# Mutations in a nanobody against hemerythrin

The target is hemerythrin from an unclassified Candidatus Margulisiibacteriota.

Target sequence: MDFIVWNDTYSLNVANINEQHKELFELINNFYRGVDKSINKKTLSKVLAEFLNYTKYHFSTEETFLHKHDYPYYEEHKLVHDKFIMEIVDFQKAFNNDDIQPTIELLKFIKNWLISHIFIMDKQYSTYFQENDMIPG

Starting nanobody, numbered sequentially along the chain: EVQLQESGGGLVQAGGSLRLSCAASGRTDNISSMGWFRQAPGKEREFVAEIRWFTGGTYYADSVKGRFTISRDNAKNTVYLQMNSLKPEDTAVYYCAATDINSGRPDYWGQGTQVTVSS

Predicted complex (target, then binder):
């Protein structure tokens, strides 16, 4: 059973963003399984790096779109993205340095962060564009 | 709703040390970070230090790096600011702040605690 499961309640009116969110769910599930099964550090470090790199790509996609369309809360949205990236980058650095180990609690935090972010902040911009008859993309 | 309660402020001689505490209560489930800001007389409130709630990452203003240390006690939902090598310029009201995971800026503030550093 997957740690995080996508369903249509996560869907936005932006197809490519929806596909990127689904990919994030899969990457989180891979990270969770790696931690849960206690896979070796080299493999787990690669899984974390893949998650982080895709997250950066996804945030850049959203930020470029929001900025291009003059979304009123672009700066707030980007700030939340930047803080999450900084936190995971700092964790990755400490993990690679053998100072810390990923835990199930970290995975629960990442899952809760993403779900809340989609339902609160991403839904906010999706609603904004629908109300202004804009096609995100 | 999150409530923040600071303690540990006071009067201290230059070169001395002081430890501030901030206890968080209420609905803390979605707090992503906690930290400290300060406001000196006649100045705008400025960032001092922040700790990320789940990873433990710490961040400092340049003016306090190497002298101040932020830490936390997960069991008590409490954040500490250890202030060493205090200078008169550190005199300010220190505010505890907490940031929701959906926000890039502090959402909750304490009442503040006065720190006075005498020369």
């Amino acid at each position: 059973m997957d740690f995080i499961v996508w369903n249509d309640t996560y869907s936005l009116n932006v197809a490519n963003i929806n596909e990127q969110h689904k990919e994030l769910f899969e990457l989180i599930n891979n990270f969770y399984r790696g931690v849960d099964k206690s896979i070796n550090k080299k493999t787990l470090s690669k899984v974390l790096a893949e998650f982080l790199n895709y997250t950066k790509y996804h945030f850049s996609t959203e930020e470029t779109f929001l900025h291009k369309h003059d979304y009123p809360y672009y700066e707030e949205h980007k700030l939340v993205h930047d803080k999450f990236i900084m936190e995971i980058v700092d964790f990755q650095k400490a993990f690679n340095n053998d100072d810390i180990q990923p835990t199930i609690e970290l995975l629960k935090f990442i899952k809760n962060w993403l779900i809340s972010h989609i339902f609160i902040m991403d839904k906010q911009y999706s609603t904004y564009f629908q109300e202004n008859d804009m096609i995100p993309g | 709703e999150v409530q923040l309660q600071e303690s540990g402020g006071g009067l201290v001689q230059a070169g001395g040390s002081l430890r501030l505490s901030c206890a968080a209560s209420g609905r803390t489930d979605n707090i992503s970070s906690m930290g400290w800001f300060r406001q000196a007389p006649g100045k705008e409130r400025e960032f001092v230090a922040e700790i990320r709630w789940f990873t433990g990452g710490t961040y400092y203003a340049d003016s306090v790096k190497g002298r101040f240390t932020i830490s936390r006690d997960n069991a008590k939902n409490t954040v500490y600011l250890q202030m060493n090598s205090l200078k008169p310029e550190d005199t300010a009201v220190y505010y505890c702040a907490a940031t929701d995971i959906n926000s890039g800026r502090p959402d909750y503030w304490g009442q503040g605690t006065q720190v006075t550093v005498s020369s």

All structures and changes in binding described here are computed predictions, not measurements.

1. F54L, in the binder's CDR2, has a negative predicted effect. F54 rests against target F109, whereas the leucine variant cannot be placed reliably on the target. Losing an aromatic pairing may be costly in this setting. The starting design stays the baseline.

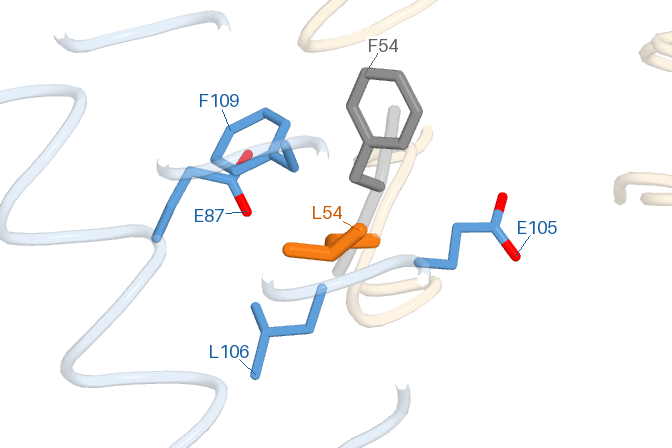
Binder F54L with target E87, L106 and F109, showing the old side chain in gray, the new one in orange and target residues in blue. Only one of the repeated predictions is pictured each time, with dashes for its possible hydrogen bonds; the discussion ignores those that don't recur across predictions.

2. R52A/T55N/N102Y is far inferior by the score and is dropped. In the baseline, binder R52 hydrogen-bonds to the backbone of target K83, T55 to target E87, and N102 to target S116. The variant alters all of these polar side chains at once, and with no dependable model of the complex, the loss cannot be assigned to any one.

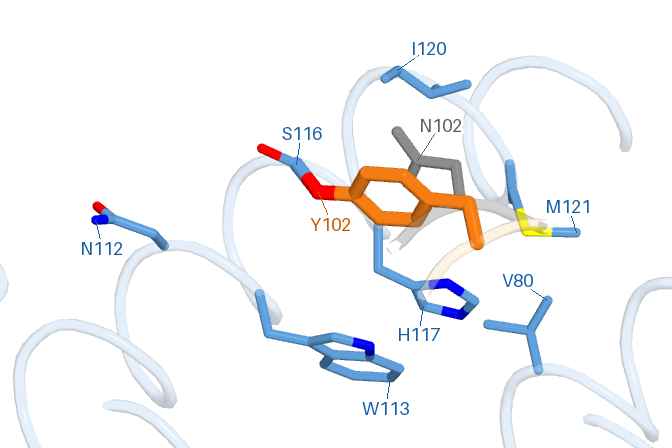
Binder N102Y with target W113, S116, H117, I120 and M121.

3. N30L, in CDR1, is predicted to destabilize the complex, so the baseline stands. Binder N30 only grazes target N112, and the leucine's placement is uncertain. So faint a contact does not explain the result.

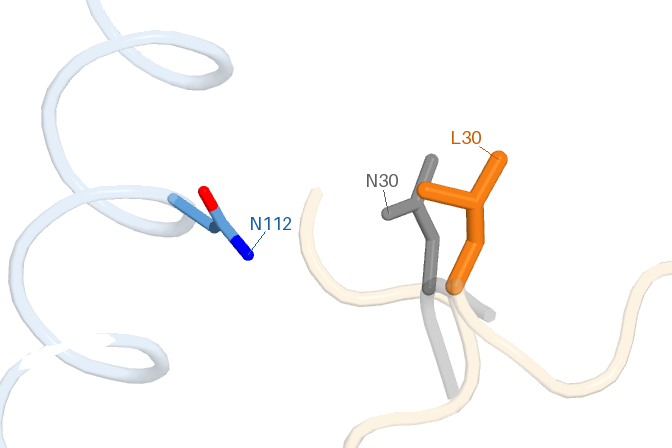
Binder N30L with target N112.

4. For N30I/F54L, the predicted effect is negative, and neither mutation is kept. The variant replaces the binder's ring beside target F109 and its amide near target N112, and its binding geometry is unresolved. The outcome agrees with the earlier single mutations at these positions.

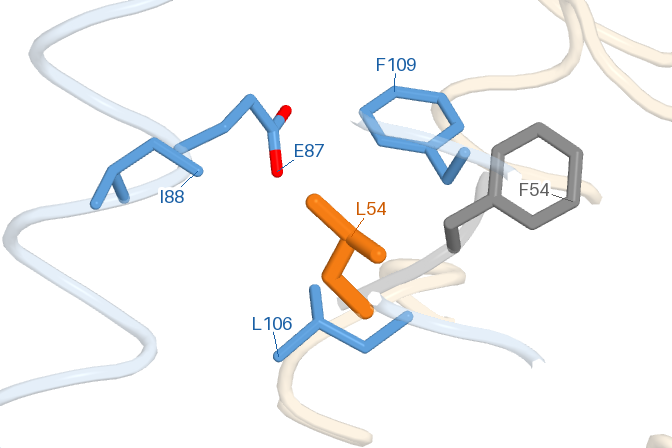
Binder F54L with target E87, I88, L106 and F109.

5. N102Q, in CDR3, is superior by the score and becomes the baseline. Binder N102 hydrogen-bonds to target S116 and lies against I120 and M121. Glutamine keeps the S116 bond, adds hydrogen bonds to target H117 and the W113 backbone, and now nestles against S116 and H117. Its extra methylene probably lets the amide reach more polar partners along this helix.

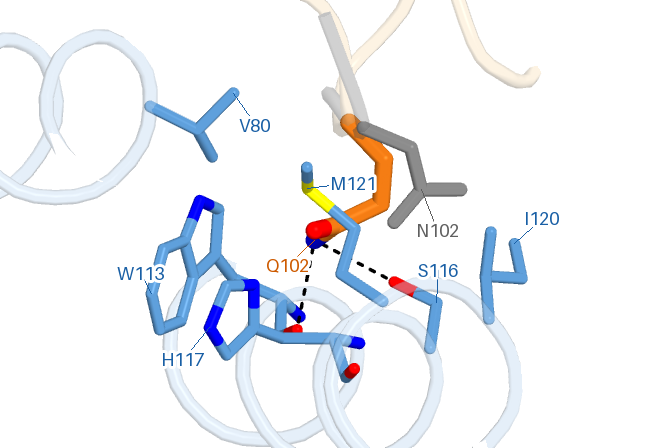
Binder N102Q with target W113, S116, H117, I120 and M121.

6. Q102Y/R105K is predicted to destabilize the complex severely and is discarded. Binder R105 makes only marginal contact with target E76, while Q102 bonds to target W113, S116 and H117. Trading that amide for a bulky ring is the likelier cause, although the mutations are not separated and the new contacts are unknown.

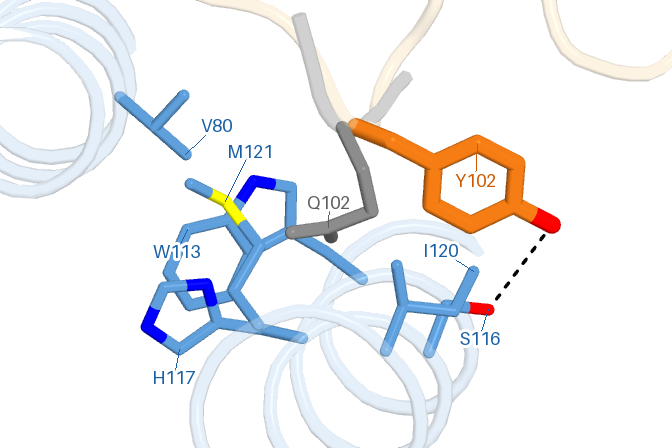
Binder Q102Y with target W113, S116 and H117.

7. S32A/S103R/G104E has a strongly negative predicted effect, leaving the baseline unchanged. Alanine removes the hydroxyl of binder S32, a hydrogen-bond partner of target K83. Binder S103 and G104 skim the target's L79, V80 and K83, a partly nonpolar patch that may accommodate long charged side chains poorly. No reliable structure distinguishes these explanations.

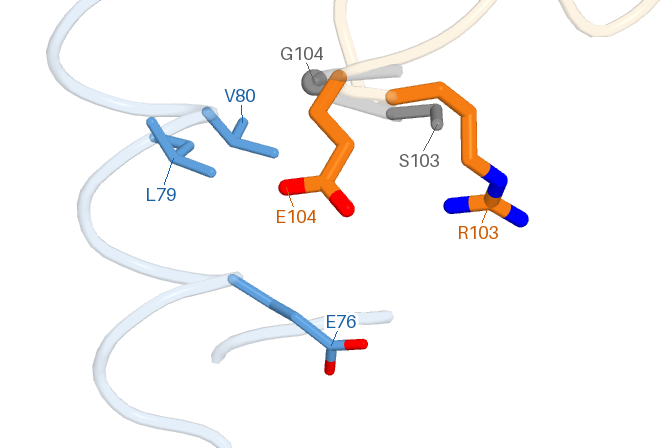
Binder S103R/G104E with target E76, L79 and V80.

8. F54L, now on the baseline containing Q102, is inferior by the score and is not retained. The ring against target F109 is again removed, and the binding mode is again uncertain. Glutamine at binder position 102 is not enough to make this mutation favorable.

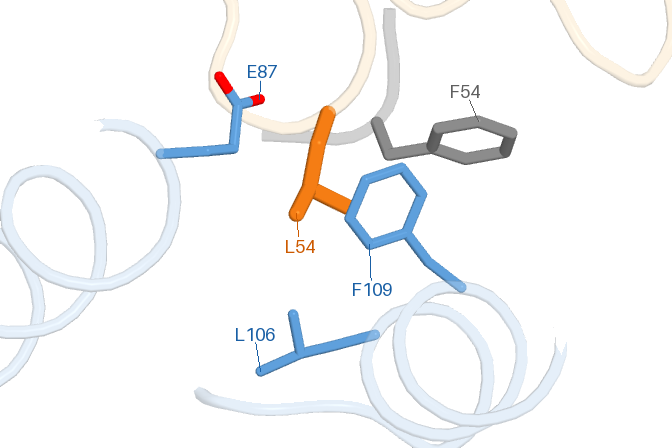
Binder F54L with target E87, L106 and F109.

9. D100Y/S103I is much inferior by the score, and the baseline holds. Binder D100 brushes target K83, and S103 brushes target V80 and K83. The larger replacements might crowd or reshape CDR3, but the variant is modelled too uncertainly to tell.

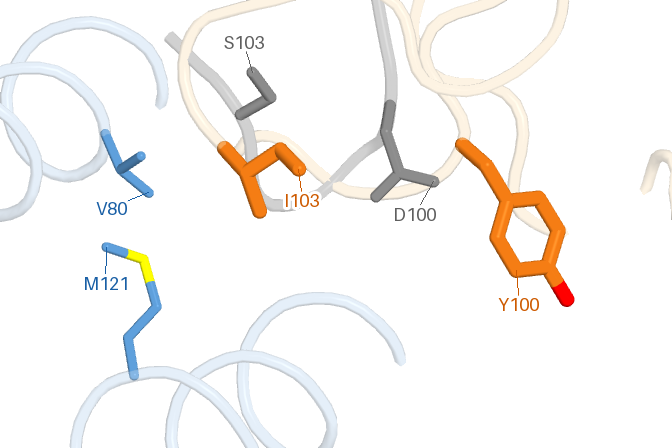
Binder D100Y/S103I with target V80 and M121.

10. With T55V/Q102H, the predicted effect is strongly negative, and both are set aside. Valine lacks the hydroxyl of binder T55, which hydrogen-bonds to target E87. Histidine is polar, but its rigid ring may not reproduce glutamine's bonds to target W113, S116 and H117. Without a trustworthy structure, each mutation's share remains open.

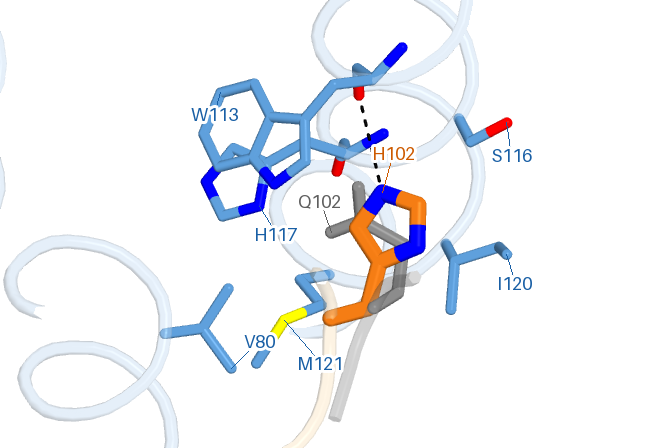
Binder Q102H with target W113, S116 and H117.

11. Y59F/Q102V/G104Y is predicted to destabilize the complex and is not carried forward. It removes the hydroxyl from binder Y59, which bonds to target D90, and the well-connected amide from position 102. It also introduces a large ring where glycine lightly meets target L79 and V80. Any of these could matter, and the new arrangement is unresolved.

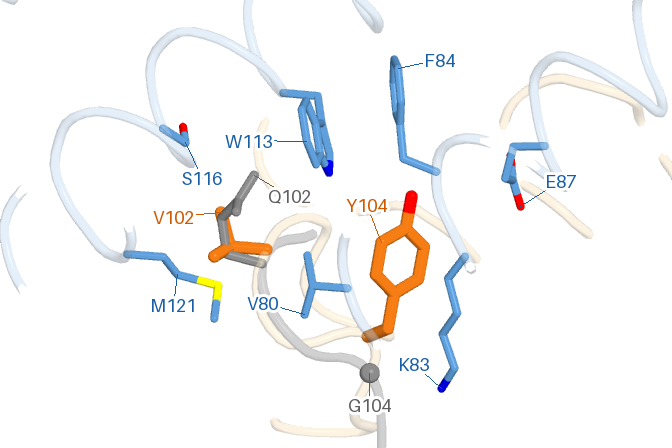
Binder Q102V/G104Y with target V80, K83, W113 and S116.

12. R52H/D100N is roughly neutral by the score, so the baseline remains. Binder R52 forms a salt bridge with target E87 and bonds to the K83 backbone, but it also sits near that lysine's positive charge. H52 contacts only E87, with a hydrogen bond. Binder N100 has no lasting contact, and binder S32 loses its bond to K83. Relief of charge repulsion may offset the lost interactions.

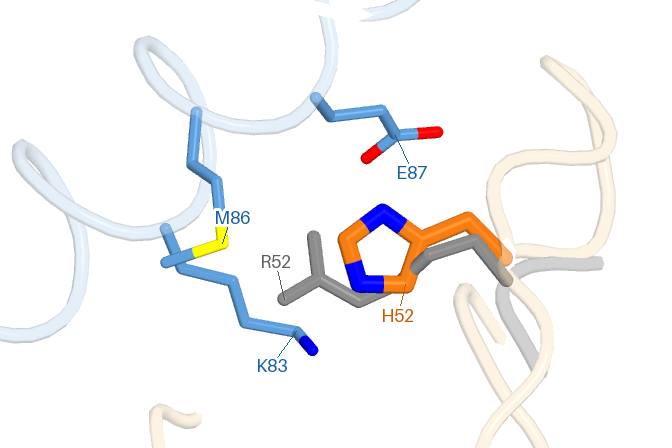
Binder R52H with target K83, M86 and E87.

13. F54L/G104V has a positive predicted effect, and both mutations enter the baseline. Binder V104 settles against target L79, V80 and K83, where glycine offers almost nothing. Binder L54 contacts target E87, F91 and L106 as well as F109. Elsewhere, binder Q102 gains contact with target W113 and the S103 backbone bonds to target K83, while binder S33 and R52 lose their bonds to that lysine. Only G104V separates this variant from variant 8, so valine makes the difference, plausibly by covering the nonpolar patch and shifting how the binder sits. Whether leucine beats phenylalanine alongside V104 is untested.

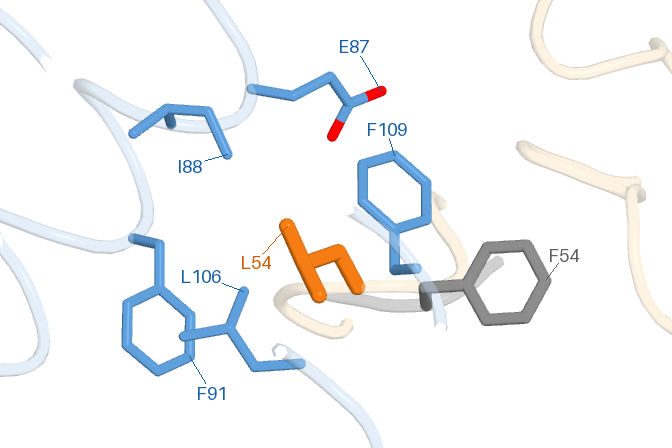
Binder F54L with target E87, F91, L106 and F109.

14. T55V/G57K/D100G is predicted to stabilize the complex and becomes the baseline. Binder K57 makes a salt bridge with target D90, where glycine has no consistent contact. Binder G100 hydrogen-bonds through its backbone to target K83, which aspartate only grazes. Binder V55 lies against target D90 and F91, as threonine does. Because T55 no longer bonds to target E87 by this stage, its hydroxyl may be dispensable. The new polar contacts could explain the gain, but no mutation is isolated.

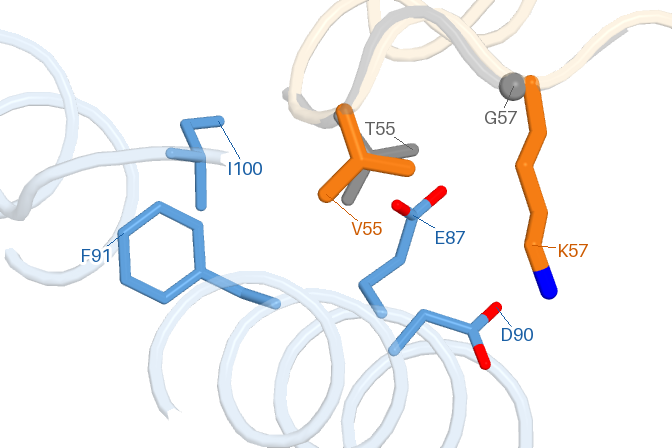
Binder T55V/G57K with target E87, D90, F91 and I100.

15. T99R/V104I is inferior by the score and is dropped. Binder I104 touches target L79, V80 and K83, just as valine does. Binder R99 brings a positive charge against K83, which threonine hardly reaches, and that lysine loses its hydrogen bonds to binder S32 and the G100 and S103 backbones. Repulsion is a reasonable inference, though isoleucine's extra bulk may contribute.

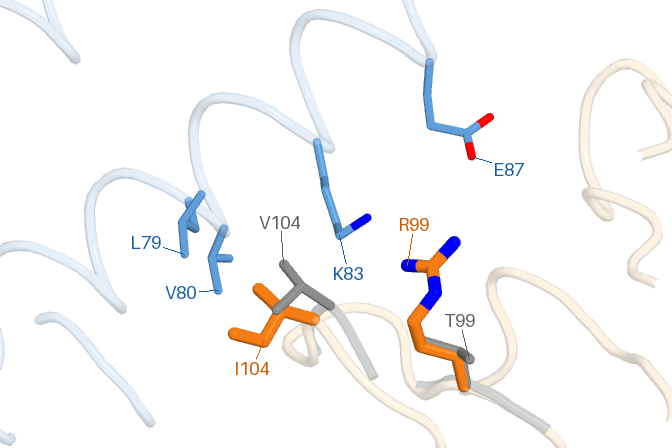
Binder T99R/V104I with target L79, V80, K83 and E87.

The best design is variant 14, which carries F54L/T55V/G57K/D100G/N102Q/G104V. It is far superior to the start by the score, and its interface is modelled with confidence.

Final sequence: EVQLQESGGGLVQAGGSLRLSCAASGRTDNISSMGWFRQAPGKEREFVAEIRWLVGKTYYADSVKGRFTISRDNAKNTVYLQMNSLKPEDTAVYYCAATGIQSVRPDYWGQGTQVTVSS

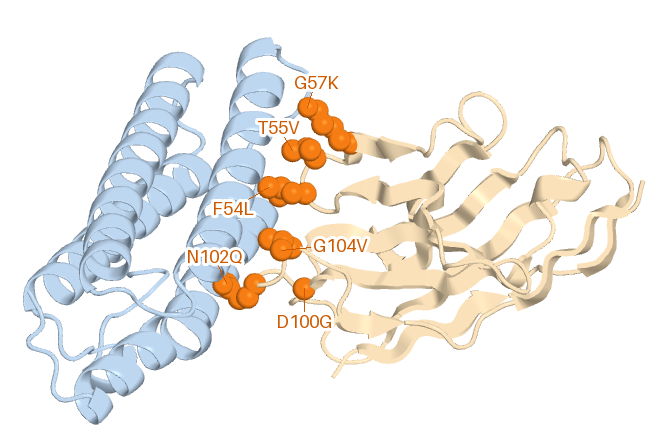
The whole final complex, with the target in pale blue, the binder in pale orange and side chains that differ from the start as orange spheres.

Against this target, the predictions favor a CDR3 that combines well-placed hydrogen bonds with modest hydrophobic side chains. The clearest evidence supports glutamine at binder position 102, reaching target W113, S116 and H117, and valine at 104, covering target L79 and V80. Binder I101 adds contact with target N112 and W113. In the best model, target K83 is held by neutral partners: binder S32 and the backbones of G100 and S103.

In CDR2, the favored design sets nonpolar L54 and V55 against the target patch formed by F91, L106 and F109, although leucine appears in an improved design only together with V104. Positive side chains suit the neighboring acidic surface, with binder R52 pairing with target E87 and D90, and binder K57 with D90.

The predictions disfavor aliphatic replacements for binder N30. They also disfavor variants with tyrosine, histidine or valine at 102, arginine at 99 beside target K83, or large or charged replacements at 100, 103 and 104. Those CDR3 cautions come from combined mutations, so they are less certain for any single position.